Engineer: The target is an N-acetyltransferase domain-containing protein from Actinomycetota, and the site is a mostly helical surface with an adjoining loop. The binder is a nanobody, numbered sequentially rather than by an antibody scheme.

Target: MPLLVDPVIAPEQFSNTTQPTLRTDVIVLRPWTERDAAAIVAAYQEPAIQRWHVRAMTSAEALHWILDAHTSWSEGTAASWAVEVDGAMAGRMTLKLQPAFGGAVASYWTCRWASGRGIAPRGLIAATSWAFEAGFHRIELEHSTANPASCRVAAKAGFEAEGTRRSAMLHADGWHDMHVHARIAGGR

Starting binder: EVQLLESGGGEVQPGGSLRLSCAASGFTFSKSYMSWYRQAPGKQREWVSIISPGGRAFYAESVKGRFTISRDNAKNTLYLQMSSLRAEDTAVYYCARIERISGSSGSYKLEYYWGQGTLVTVKP

Analyst: Every structure and effect on binding here is a computed best guess, not a measurement. Each variant is compared with the template, the best design so far.

Engineer: Does G54I, in CDR2, leave less affinity than the starting binder has?

Analyst: No, it is predicted to hold more and becomes the template. The start has no reliable placement, whereas I54 rests against target T71, perhaps supplying an anchor that glycine cannot.

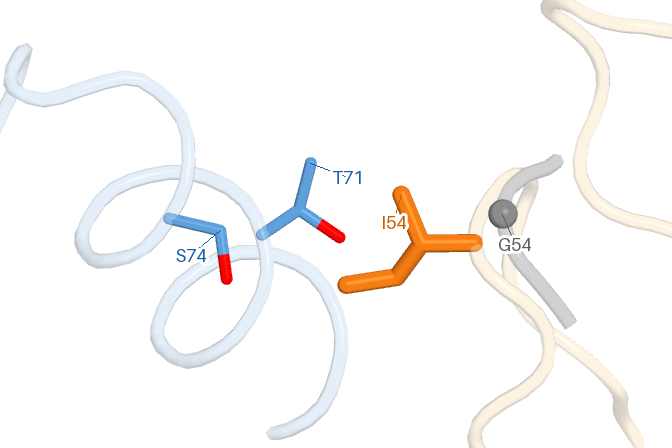
G54I with target T71 and S74, showing the old side chain in gray, the new in orange and target residues in blue. Here and below, any dashes link polar atoms that lie close in one sampled model; the description keeps to bonds found in a majority of the models.

Engineer: Does R56N, also in CDR2, improve binding, or is it a liability?

Analyst: Neither; it is predicted neutral, so the template stays. R56 lies against target H70, while asparagine only grazes H70 and L67, and binder Y108 loses its backbone hydrogen bond to target R55. Arginine seems dispensable here.

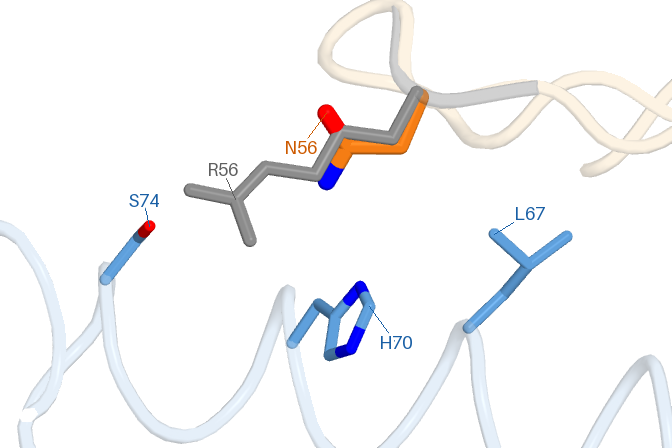
R56N with target L67, H70 and S74.

Engineer: How would you classify I54T?

Analyst: Strongly affinity-reducing, by prediction. The packing against target T71 gives way to an uncertain pose. Threonine is branched like isoleucine but smaller and polar, suggesting that this position needs hydrophobic bulk.

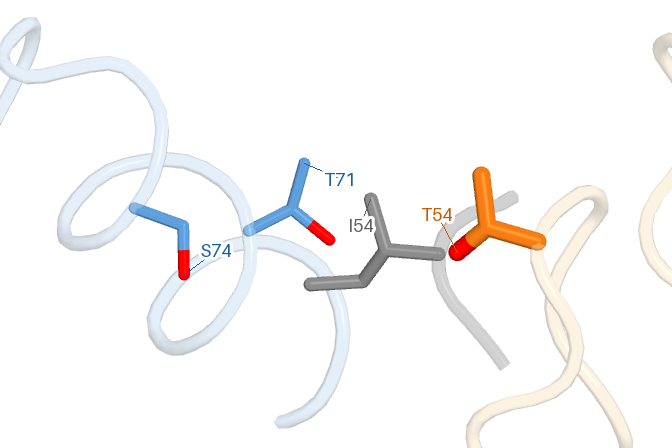
I54T with target T71 and S74.

Engineer: Which direction does binding move with Y108R, in CDR3?

Analyst: Downward, as modelled. Tyrosine leans on target W65 and makes the backbone hydrogen bond to R55; with arginine, the binder has no dependable placement. A flexible, charged chain probably substitutes poorly for the ring.

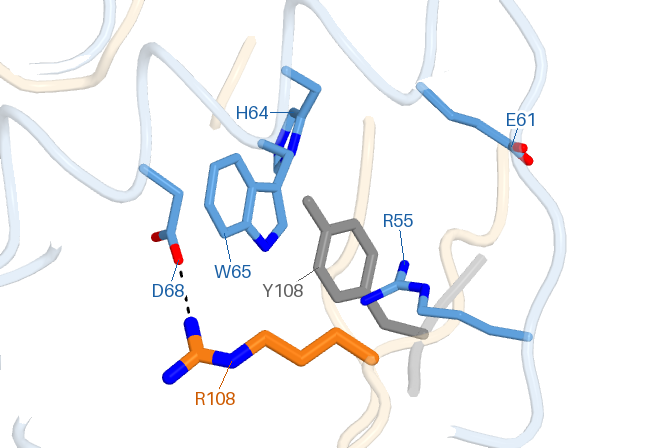
Y108R with target R55, E61, H64, W65 and D68.

Engineer: Do I98F, G106A, Y108F and Y112H, all in CDR3, together improve binding?

Analyst: No, predicted binding is far worse, and the pose becomes uncertain. In the template, I98, G106 and Y112 only brush target H64, R55 and A60, respectively. Y108F keeps the ring that meets target W65 but removes its hydroxyl. No single change can be blamed.

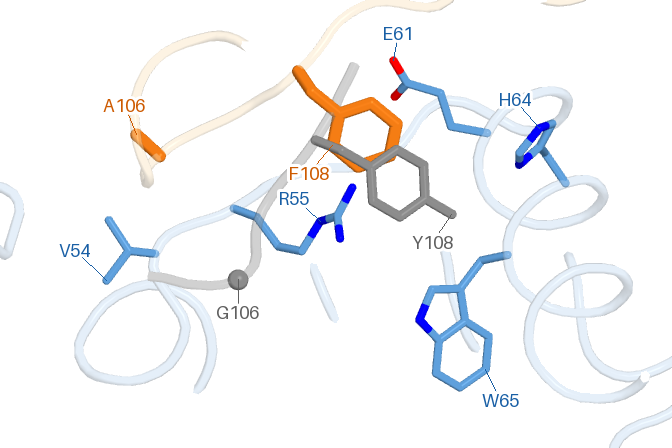
Y108F and G106A with target V54, R55, E61, H64 and W65.

Engineer: Tell me whether S52G, in CDR2, improves affinity.

Analyst: Yes, predicted affinity improves greatly, making this the template. Serine skims target L67 and T71, and glycine only L67. Binder I54 now reaches target S74, while binder Y108 gains packing against target E61 and loses its backbone bond to R55. Removing the side chain may let the neighbors settle better.

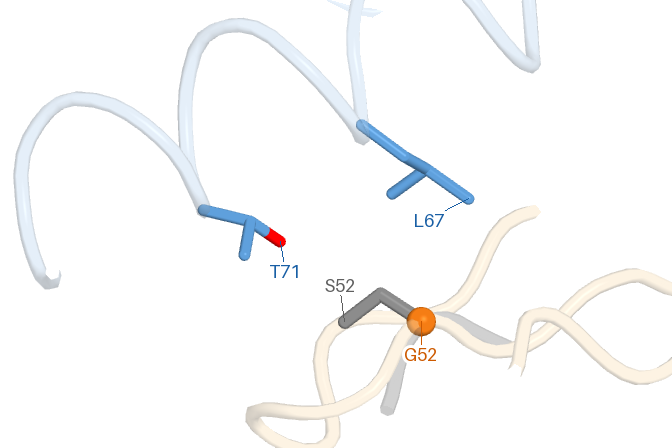
S52G with target L67 and T71.

Engineer: Does the R100K variant, changed in CDR3, retain less affinity?

Analyst: No, it is expected to retain about the same, so R100 stays. Either positive side chain forms a salt bridge with target D68, and lysine's added packing against H64 brings no clear benefit.

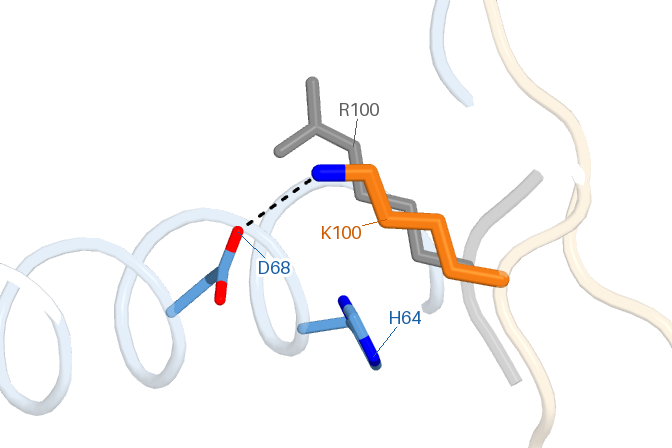
R100K with target H64 and D68.

Engineer: Is F58L, in CDR2, an improvement or a liability?

Analyst: A large predicted liability. Phenylalanine spans target E34, L63, I66 and L67. Leucine misses L63, and binder I54 loses target S74. The broad ring apparently covers this mostly hydrophobic patch better.

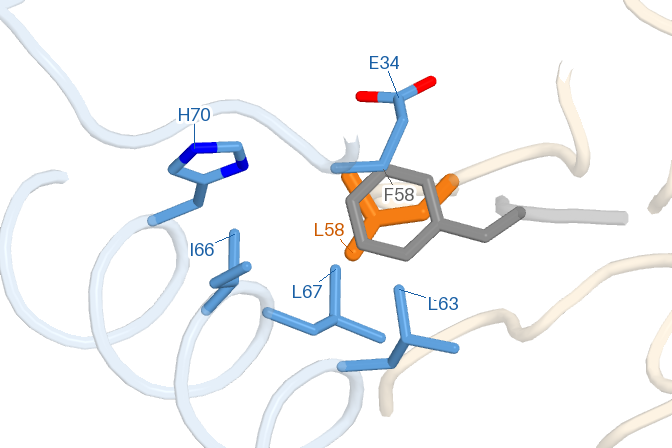
F58L with target E34, L63, I66, L67 and H70.

Engineer: Is L110G, in CDR3, affinity-enhancing, affinity-reducing or neutral?

Analyst: Sharply affinity-reducing in the prediction. Leucine sits against target E61 and H64, while glycine makes no lasting contact. Binder I54 and Y108 also lose target S74 and W65, respectively, so leucine may brace the wider interface. New packing of binder W47 against target A60 and a salt bridge from binder R100 to target E75 do not compensate.

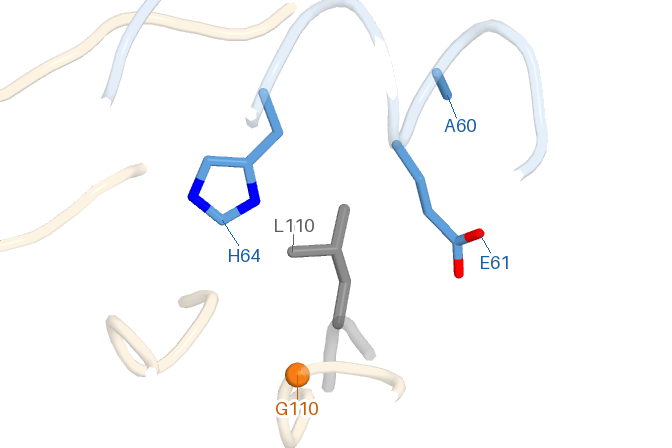
L110G with target A60, E61 and H64.

Engineer: Which way does binding move with Y33S, in CDR1?

Analyst: Far downward, as computed. Tyrosine lies across target H64, L67 and D68 and hydrogen-bonds to D68 and T71. Serine keeps only the H64 contact, presumably because its hydroxyl cannot reach as far.

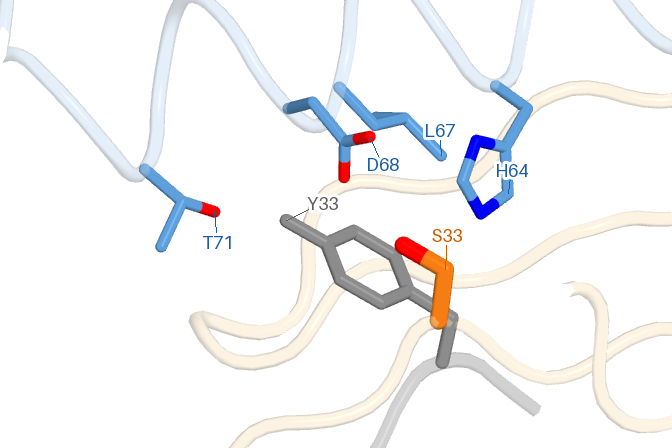
Y33S with target H64, L67, D68 and T71.

Engineer: Does R56L improve binding?

Analyst: Yes, it is predicted to, and it becomes the template. Leucine gives up arginine's hydrogen bond to target H70 but nestles against both H70 and L67. That hydrophobic fit may explain the gain, which comes despite binder R100 losing its salt bridge to target D68.

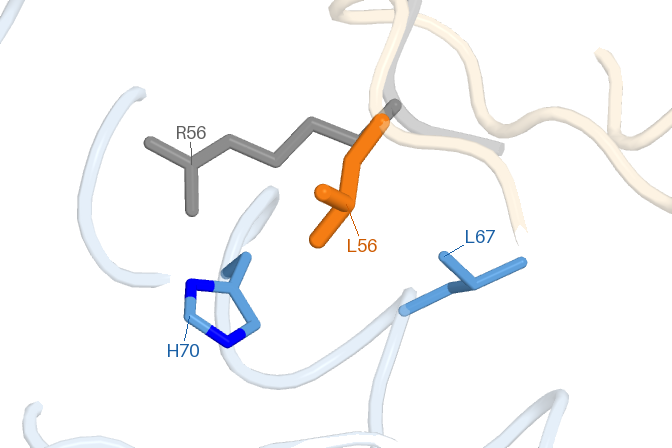
R56L with target L67 and H70.

Engineer: Tell me whether G106P raises affinity.

Analyst: No, modelled affinity is steady, and the template stays. Glycine grazes target R55, whereas proline presses against V54, evidently too little to matter alone.

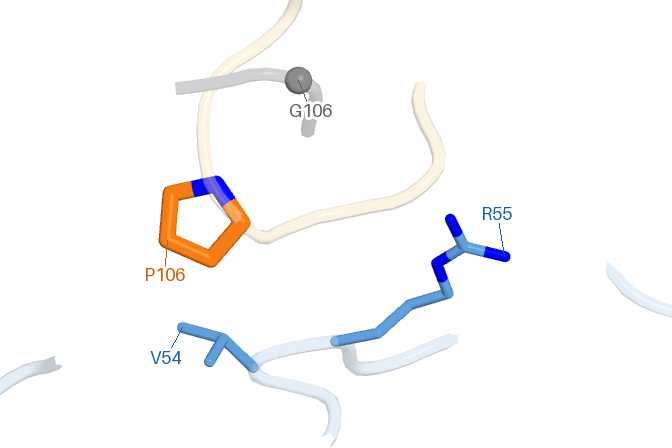
G106P with target V54 and R55, the old binder laid onto the new pose.

Engineer: Does the I98L variant retain less affinity?

Analyst: No, it is predicted to retain about the same and is not adopted. Both isomers only skim target H64. Binder Y108 loses a hydrogen bond to the backbone of target W65, at no apparent cost.

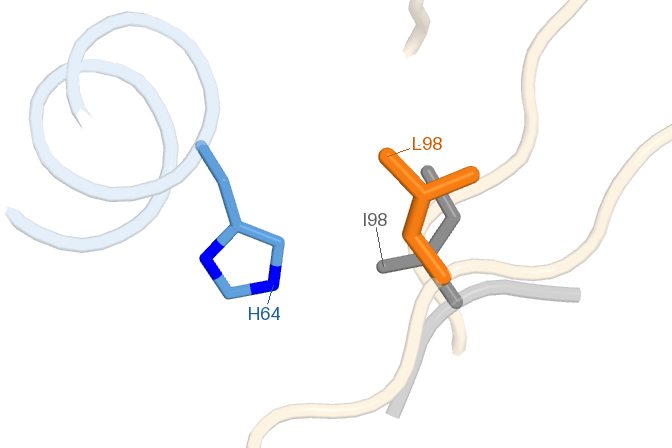
I98L with target H64.

Engineer: Does L56Y help binding, or is it a liability?

Analyst: It is a severe predicted liability. Tyrosine meets target L67 and H70 just as leucine does, so the contacts do not explain the drop.

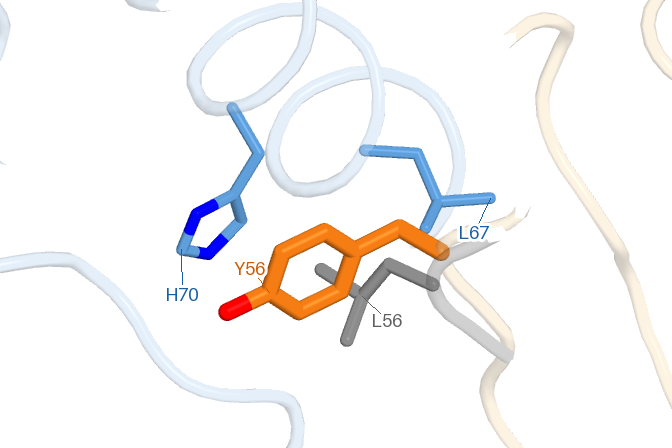
L56Y with target L67 and H70.

Engineer: Classify the CDR3 combination of I98L, G106P, E111Q and Y112F.

Analyst: Affinity-enhancing by prediction, so it becomes the template. In place of glancing contacts, L98 makes a backbone hydrogen bond to target H64, and P106 rests on target V54. Position 111 still has no stable contact, and 112 still just brushes target A60. Binder L110 gains a backbone hydrogen bond to target E61, while binder Y108 loses its bond to the backbone of target W65. I98L and G106P are each neutral alone, so the gain could come from the other changes or from the combination.

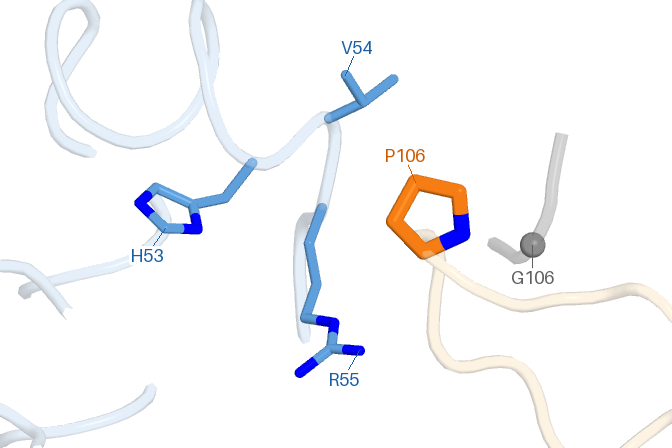
G106P with target H53, V54 and R55, the old binder laid onto the new pose.

Engineer: Where does binding go with S32D in CDR1, G52S in CDR2, and L98I and S107N in CDR3?

Analyst: Steeply downward, as modelled. Position 32 has no stable contact either way, and 107 shifts its light touch from target V54 and R55 to H53 and R55. I98 packs against target H64 without the backbone bond. S52 presses on target L67, while binder L56 loses L67 and binder I54 loses target H70. Gains elsewhere, including binder I50 against target H64, do not compensate. The earlier S52G result makes serine a suspect, but this variant does not isolate it.

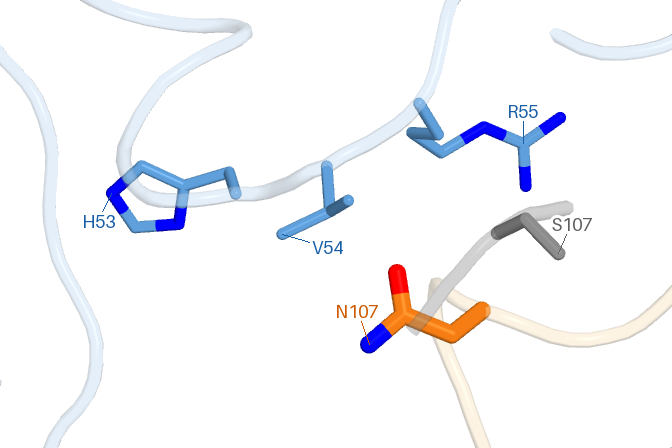
S107N with target H53, V54 and R55.

Engineer: Do Y33R, I50A, Y108G and L110I together improve binding?

Analyst: No, predicted binding is far worse, with no trustworthy pose. In the template, Y33 bonds to target D68 and T71, I50 in CDR2 meets target L67, Y108 spans the target's loop and helix, and L110 covers target A60, E61 and H64. Disturbing them all probably removes too much support, though their shares cannot be separated.

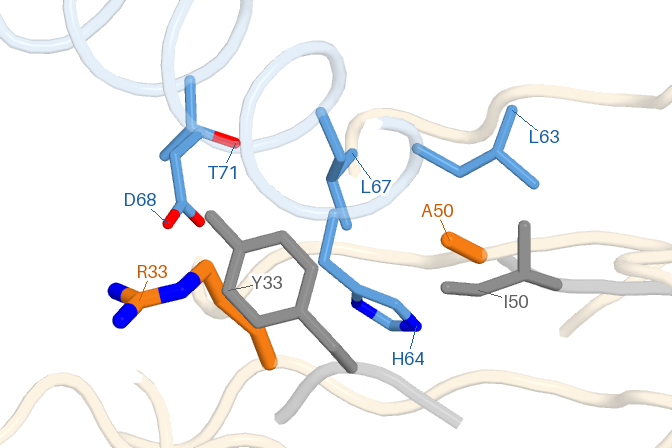
Y33R and I50A with target L63, H64, L67, D68 and T71.

Engineer: Which design is best overall?

Analyst: The one carrying S52G, G54I, R56L, I98L, G106P, E111Q and Y112F. It is predicted to bind far better than the start, with a confidently modelled interface.

Its sequence: EVQLLESGGGEVQPGGSLRLSCAASGFTFSKSYMSWYRQAPGKQREWVSIIGPIGLAFYAESVKGRFTISRDNAKNTLYLQMSSLRAEDTAVYYCARLERISGSSPSYKLQFYWGQGTLVTVKP

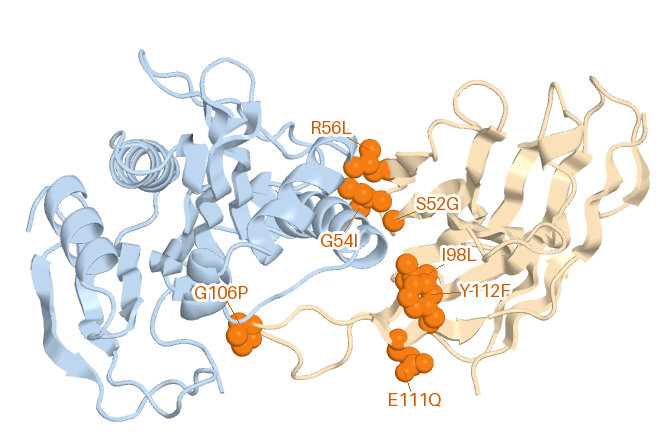
The whole final complex, with the target pale blue, the binder pale orange and side chains that differ from the start as orange spheres.

Engineer: What does this target want from a binder?

Analyst: The predictions favor aromatic and hydrophobic coverage of its helix. Binder position 33 suits tyrosine, which both packs and hydrogen-bonds to target D68 and T71, and 58 suits phenylalanine over target L63, I66 and L67. Tyrosine at 108 spans target R55, M57, E61, H64 and W65, alongside leucine at 110. In CDR2, the preference is glycine at 52, isoleucine at 54 against target H70, T71 and S74, and leucine at 56 against target L67 and H70.

The salt bridge from binder R100 appears optional. The predictions argue against shrinking binder positions 33, 58 or 110, and against serine at 52, threonine at 54, tyrosine at 56 or arginine at 108.